# Reading a nanobody interface with acylphosphatase

The target is acylphosphatase from *Thiobacillus denitrificans*, a small enzyme that hydrolyzes acyl phosphates. The binding site covers two helices and the neighboring strands and loop, mixing small nonpolar side chains with charged ones.

Target sequence: MKTLHLQIEGRVQGVWFRESMRREAERLGVDGWVRNRPDGSVEAVVQGTDEAVAALVAWAKMGPPLAHVERVDLSETEGEYSGFEKRSD

Starting nanobody: EVQLVESGGGLVQPGGSLTLSCAASGFTVSRYYNAWYRQAPGKKRELVAGITRSGRTYYMDSVKGRFTISRDNAKNSVYLQMNSLRAEDTAVYYCATIRWLGGSSGSITDVELLWGQGTLVTVSS

Predicted starting complex, target first:
């Protein structure tokens, strides 16, 4: 079981990133949340099996079709999550 | 010298079938998470299907029920069976291996995708 914080940098807001990530997380069985940050980045917490979390991070490095992801910074974090929430700006 | 080599692409009619193969060398493919991605002209590469170390599979919505990912550990290979092909499935298909980098205390954890060269699938009348 892994719980990671993601800082996603690039042209990543206004490109359907949060909703696309929610759909991918649901498909993979990953819990957590995603939100837009005021600095233009996307922030997420992802929790699940090692395999599912790795797959979602790999997806996030590519992003949805209109995104241009420059960097995904990972760090370990804690928490208990159920479901995957798209948080509002 | 790790390597992934895709094969099996080609021209096929709508409704047809193809089997893509991905042969791994230099590492044991079953120790890692494996996936197929595709890239249509003018679009970004997108995840199509994946298979975990334990054999759990996942698919993008538009291919679910039509595509099947599988792995043959004895041949160190990953496959994508594609049925009921449609024009929108036209793309270069890439095999990828997904693995963690780092992960000890104080180290930055990251994910690496090892890519093959791609194999072209064209679905056309």

Every structure and binding outcome here is predicted by modeling the two proteins together, and none is measured. Numbering runs sequentially along each chain, with no antibody scheme. Each variant makes substitutions in the template, the best nanobody so far.

## 1. V111E

Val111, in the binder's CDR3 loop, rests against target Ala54 and Val57. Does V111E compromise binding?

Yes, predicted binding suffers badly, and no reliable bound arrangement emerges. Burying a charge against this nonpolar stretch of helix is the likely cost.

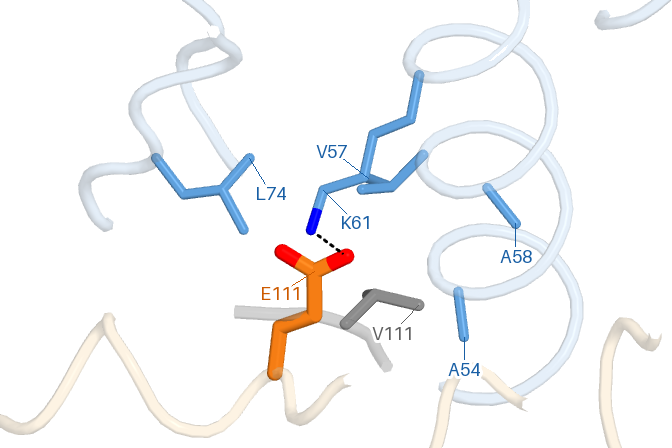
V111E near target Ala54, Val57 and Ala58, with the old side chain gray, the new one orange and target residues blue. The close-ups each come from a single predicted structure, whose polar contacts are dashed; some don't hold up in repeat predictions, and the text doesn't count them.

## 2. I98W/T109N

In CDR3, Ile98 sits on target Ala54 and Ala58, while Thr109 grazes target Leu74 and Glu76. Could I98W/T109N weaken the interaction?

Yes, it is expected to weaken it greatly. The nanobody's placement becomes uncertain. Tryptophan may be too large to fit against the helix, though neither substitution is tested alone.

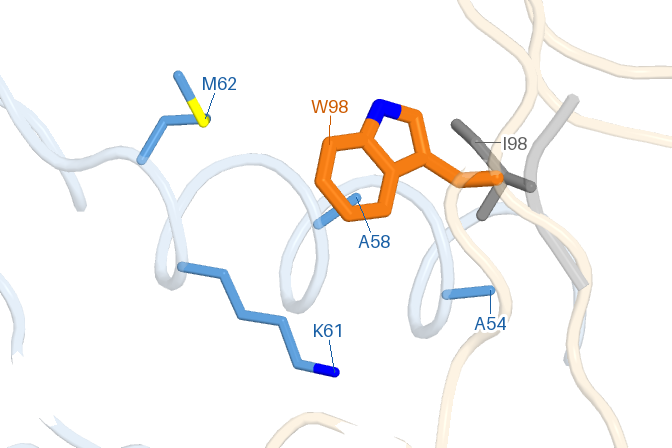
I98W beside target Ala54, Ala58, Lys61 and Met62.

## 3. R53S/L113V

Arg53 in CDR2 just reaches target Glu51, and Leu113 in CDR3 leans on target Ala58. Does R53S/L113V improve binding, or is it a liability?

It greatly improves predicted binding and becomes the template. Ser53 makes two hydrogen bonds to target Glu51, one involving backbone. Val113 only brushes target Ala58, and binder Ile108 gains contact with target Glu76. A compact serine may let CDR2 settle closer, but the two effects cannot be separated.

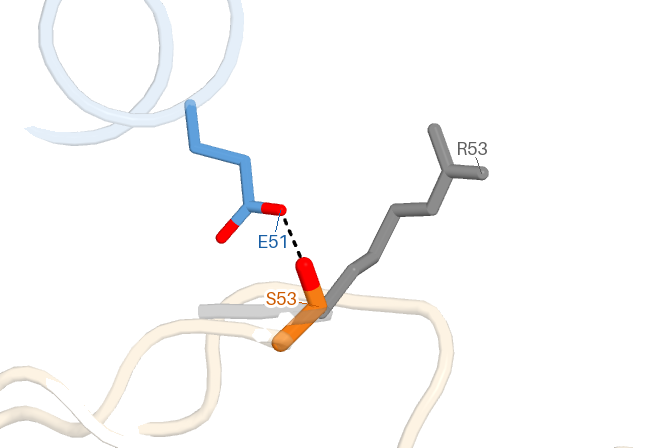
R53S beside target Glu51.

## 4. D110I

Asp110 in CDR3 forms a salt bridge with target Lys61. Is D110I a better binder, a worse one, or equivalent?

Far worse, by prediction. Ile110 finds no steady partner, binder Trp100 loses its hydrogen bond to the backbone of target Asp50, and Ile108 leaves target Glu76. The charge pair probably helps position the whole loop.

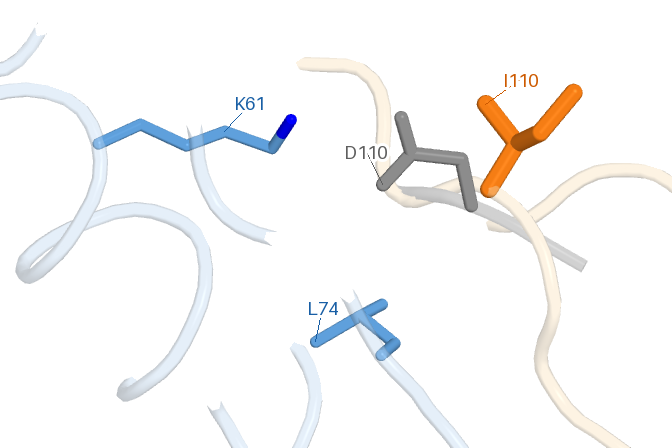
D110I near target Lys61 and Leu74.

## 5. R31K/I98V

Arg31 in CDR1 skims target Glu51, and Ile98 covers target Ala54 and Ala58. Would you keep R31K/I98V or drop it?

Either way, predicted binding hardly shifts, so the template stays. Lys31 and Val98 preserve those contacts, suggesting that these conservative substitutions do much the same jobs.

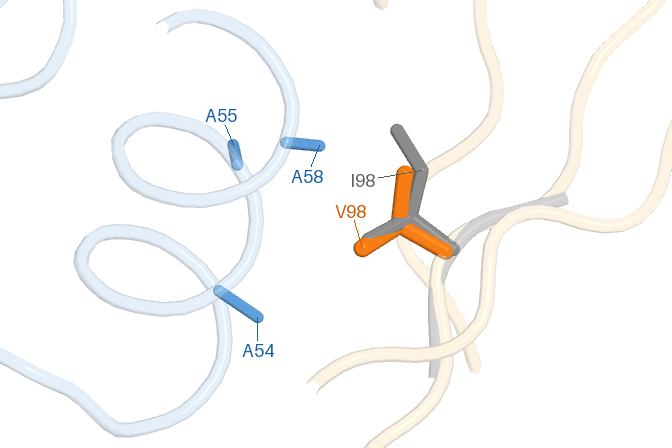
I98V against target Ala54, Ala55 and Ala58.

## 6. S53R/W100F

Ser53 hydrogen-bonds to target Glu51. Trp100 in CDR3 nestles among target Lys2, Leu4, Val53, Ala54 and Leu74 and bonds to the Asp50 backbone. Does S53R/W100F compromise binding?

Yes, computed binding weakens. Arg53 forms a salt bridge with target Glu51, and binder Thr52 and Ile108 gain contacts, but Phe100 loses target Leu74 and the hydrogen bond. Its smaller ring lacks tryptophan's NH donor, which may matter, as may losing Ser53.

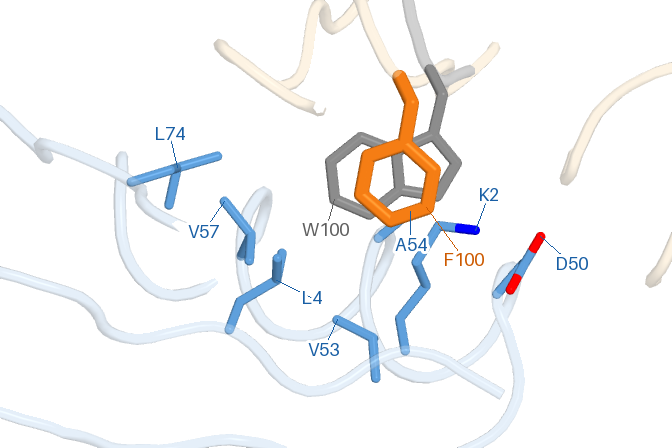
W100F among target Lys2, Leu4, Asp50, Val53 and Leu74.

## 7. Y32F/Y33R

In CDR1, Tyr32 lightly touches target Glu51, and Tyr33 lies on target Ala55. Could Y32F/Y33R weaken the interaction?

Yes, the model suggests it does. Phe32 remains peripheral, while Arg33 keeps the alanine contact and adds a salt bridge to target Glu51. Binder Ile108 loses target Glu76. The new charge pair may not repay the loss of an aromatic ring, though Y32F could contribute.

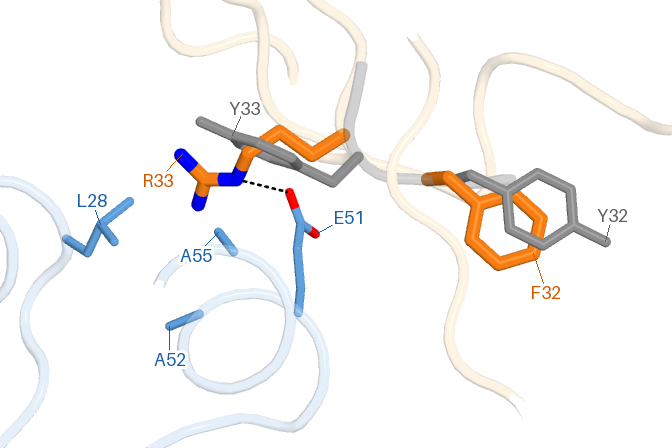
Y32F/Y33R near target Leu28, Glu51 and Ala55.

## 8. I108L/D110N

Ile108 in CDR3 contacts target Leu4 and Glu76, and Asp110 pairs with target Lys61. Is I108L/D110N an improvement or a liability?

It is a predicted liability. Leu108 shifts to target Leu74 and Ser75, and Asn110 holds the lysine with only a hydrogen bond. As with D110I, losing the negative charge is a plausible cause, although it is not isolated here.

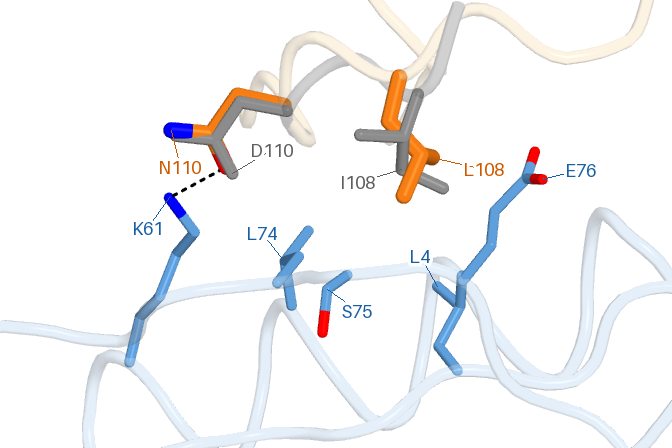
I108L/D110N with target Leu4, Lys61, Leu74, Ser75 and Glu76.

## 9. Y33H/V111W

Tyr33 meets target Ala55, while Val111 meets target Ala54 and Val57. Is Y33H/V111W better, worse, or equivalent?

It is predicted to be a much worse binder, with no convincing complex. Tryptophan probably overfills the valine's space, while the histidine's role is unknown.

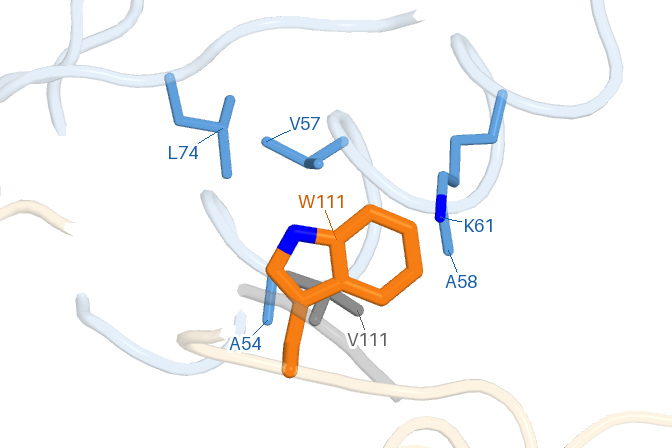
V111W near target Ala54, Val57, Ala58 and Lys61.

## 10. S54D

Ser54 in CDR2 makes no lasting contact with the target. Is S54D worth keeping?

It makes little difference to predicted binding, and the template is unchanged. Asp54 also finds no partner, which probably explains why the added charge is tolerated.

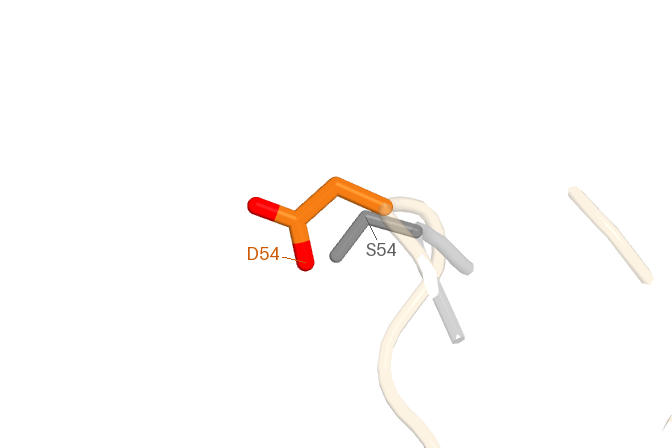
S54D, with no target residue close enough to show.

## 11. T109E/E112Y

In CDR3, Thr109 brushes target Leu74, and Glu112 has no steady target contact. Does T109E/E112Y compromise binding?

No, it strengthens predicted binding and becomes the template. Glu109 forms a salt bridge with target Lys2, while Tyr112 remains unengaged. The bridge is the likelier explanation, though an indirect effect from position 112 is possible.

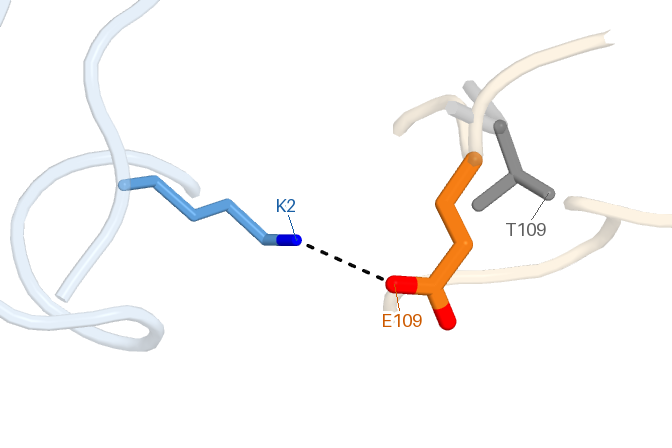
T109E beside target Lys2.

## 12. Y33V/V111F

Tyr33 rests on target Ala55, and Val111 now fits against target Ala54, Val57 and Ala58. Could Y33V/V111F weaken the interaction?

Yes, the predicted loss is large. Val33 touches target Glu51, and Phe111 adds target Lys61 to the valine's contacts. Elsewhere, binder Ile108 gains a contact, but Lys44, Tyr58 and Trp100 each lose one. The bulky ring may nudge the binder out of register, and shrinking residue 33 may also hurt.

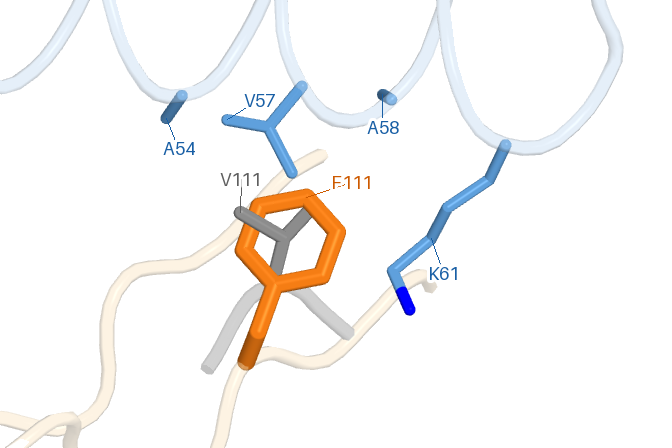
V111F against target Ala54, Val57, Ala58 and Lys61.

## 13. G102R

Gly102 in CDR3 has no consistent target contact. Does G102R help, or is it a liability?

It is a liability in the model. Arg102 forms a salt bridge with target Asp50 but approaches the target's positive Lys2. Despite some new contacts elsewhere, binder Trp100 loses target Lys2, Leu4 and its hydrogen bond to Asp50. Repulsion and a displaced tryptophan probably outweigh the gains.

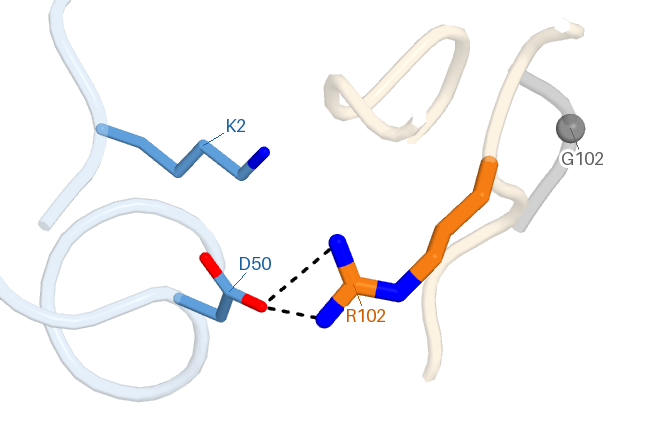
G102R near target Lys2 and Asp50, with the old binder overlaid on the new pose.

## 14. S53K/V111Y

Ser53 bonds to target Glu51, and Val111 sits against target Ala54, Val57 and Ala58. How does S53K/V111Y rate: better, worse, or equivalent?

Much worse, by prediction, and the model finds no dependable binding position. Another large ring at 111 suggests crowding, although lysine could also disrupt the hydrogen bonding at binder position 53.

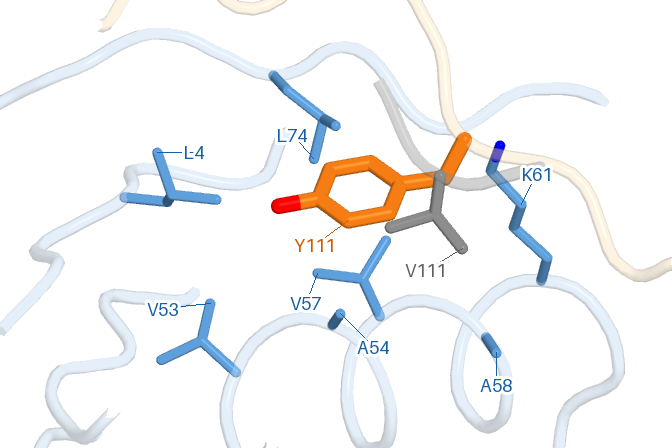
V111Y near target Ala54, Val57, Ala58 and Leu74.

## 15. I98V/W100F

Ile98 contacts target Ala54 and Ala58. Trp100 fills the target patch around Leu4, Val53 and Leu74 and bonds to the Asp50 backbone. Would you keep I98V/W100F or drop it?

Drop it, because predicted binding falls sharply. Val98 retains both alanine contacts, but Phe100 again loses the hydrogen bond and target Leu74, and binder Ile108 leaves target Ser75. Since I98V is tolerated in variant 5, W100F is the stronger suspect, though shrinking both may compound the damage.

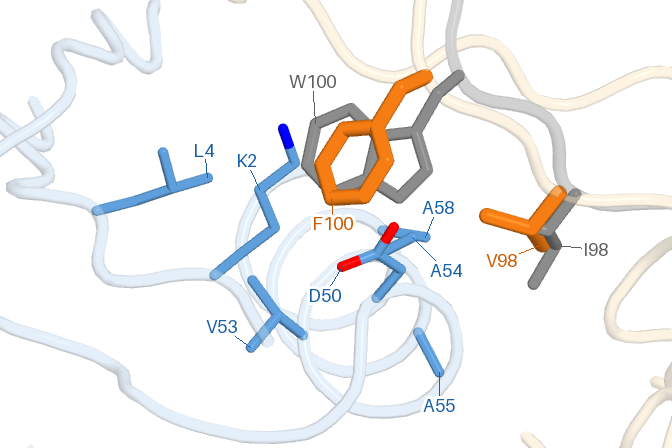
I98V/W100F with target Leu4, Asp50, Val53, Ala54 and Ala58.

## 16. Y33F

Tyr33 in CDR1 lies against target Ala55. Does removing its hydroxyl with Y33F compromise binding?

No, computed binding improves, making this the template. Phe33 keeps the alanine contact and gains packing and a backbone hydrogen bond with target Glu51. Binder Ile98 picks up target Ala55, while Arg45 loses target Met62. Without the hydroxyl, the ring may seat more snugly.

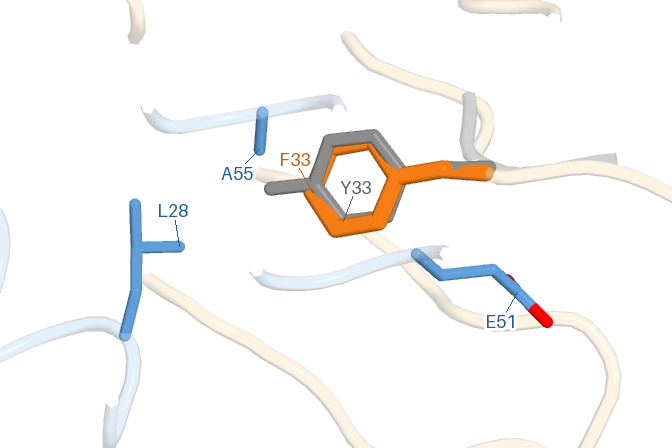
Y33F among target Leu28, Glu51 and Ala55.

## 17. F33W

Phe33 touches target Glu51 and Ala55, with a backbone hydrogen bond to the former. Could F33W weaken the interaction?

Yes, it is expected to weaken it severely. Trp33 contacts target Leu28 and Ala55 but loses both interactions with Glu51. The larger ring probably cannot sit where phenylalanine does.

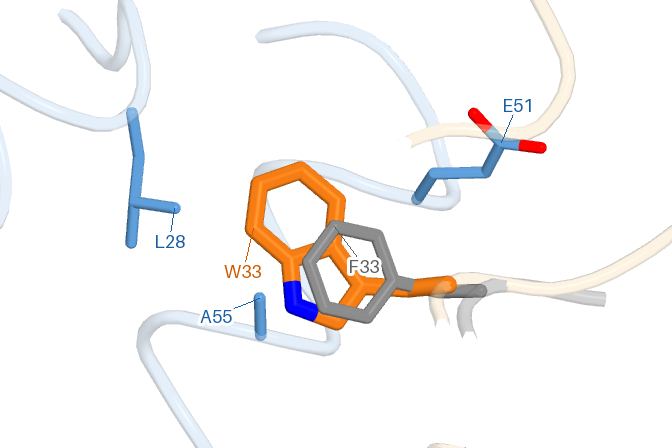
F33W among target Leu28, Glu51 and Ala55.

## What this target wants

The best design is variant 16, which carries R53S/L113V, T109E/E112Y and Y33F. Its interface is confidently modeled, and it is predicted to bind far better than the start.

Final sequence: EVQLVESGGGLVQPGGSLTLSCAASGFTVSRYFNAWYRQAPGKKRELVAGITSSGRTYYMDSVKGRFTISRDNAKNSVYLQMNSLRAEDTAVYYCATIRWLGGSSGSIEDVYVLWGQGTLVTVSS

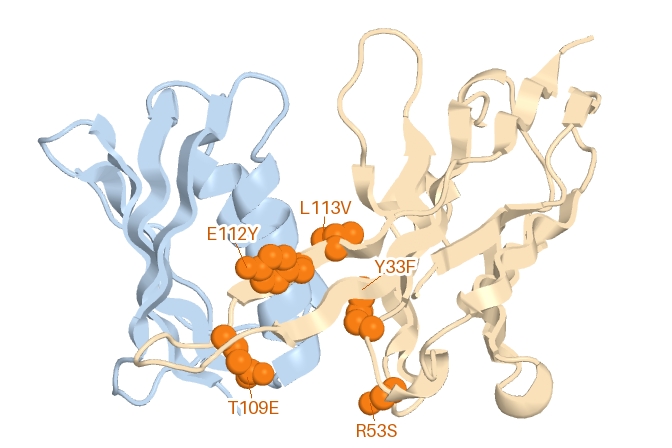
The final complex, with the target pale blue, the binder pale orange and side chains that differ from the start as orange spheres.

The predictions favor modest nonpolar side chains at binder positions 98 and 111, over the target helix bearing Ala54, Val57 and Ala58. Beside them, they favor Trp100, which combines broad packing with a hydrogen bond. Target Glu51 is best served in these models by binder Phe33 and Ser53, while acidic residues at 109 and 110 suit target Lys2 and Lys61. Binder Ile108 covers the target strand from Leu74 to Glu76.

The framework completes the modeled interface, though no variant tests it. Binder Tyr37 and Lys44 engage target Met62 and the following loop, Tyr58 meets target Glu24, Arg27 and Leu28, and Asp61 pairs with target Arg27.

The predictions argue against glutamate or aromatic rings at binder position 111, tryptophan at 33 and probably 98, a smaller ring at 100, arginine at 102, and losing the charge at 110. They favor a new salt bridge only when the surrounding packing survives.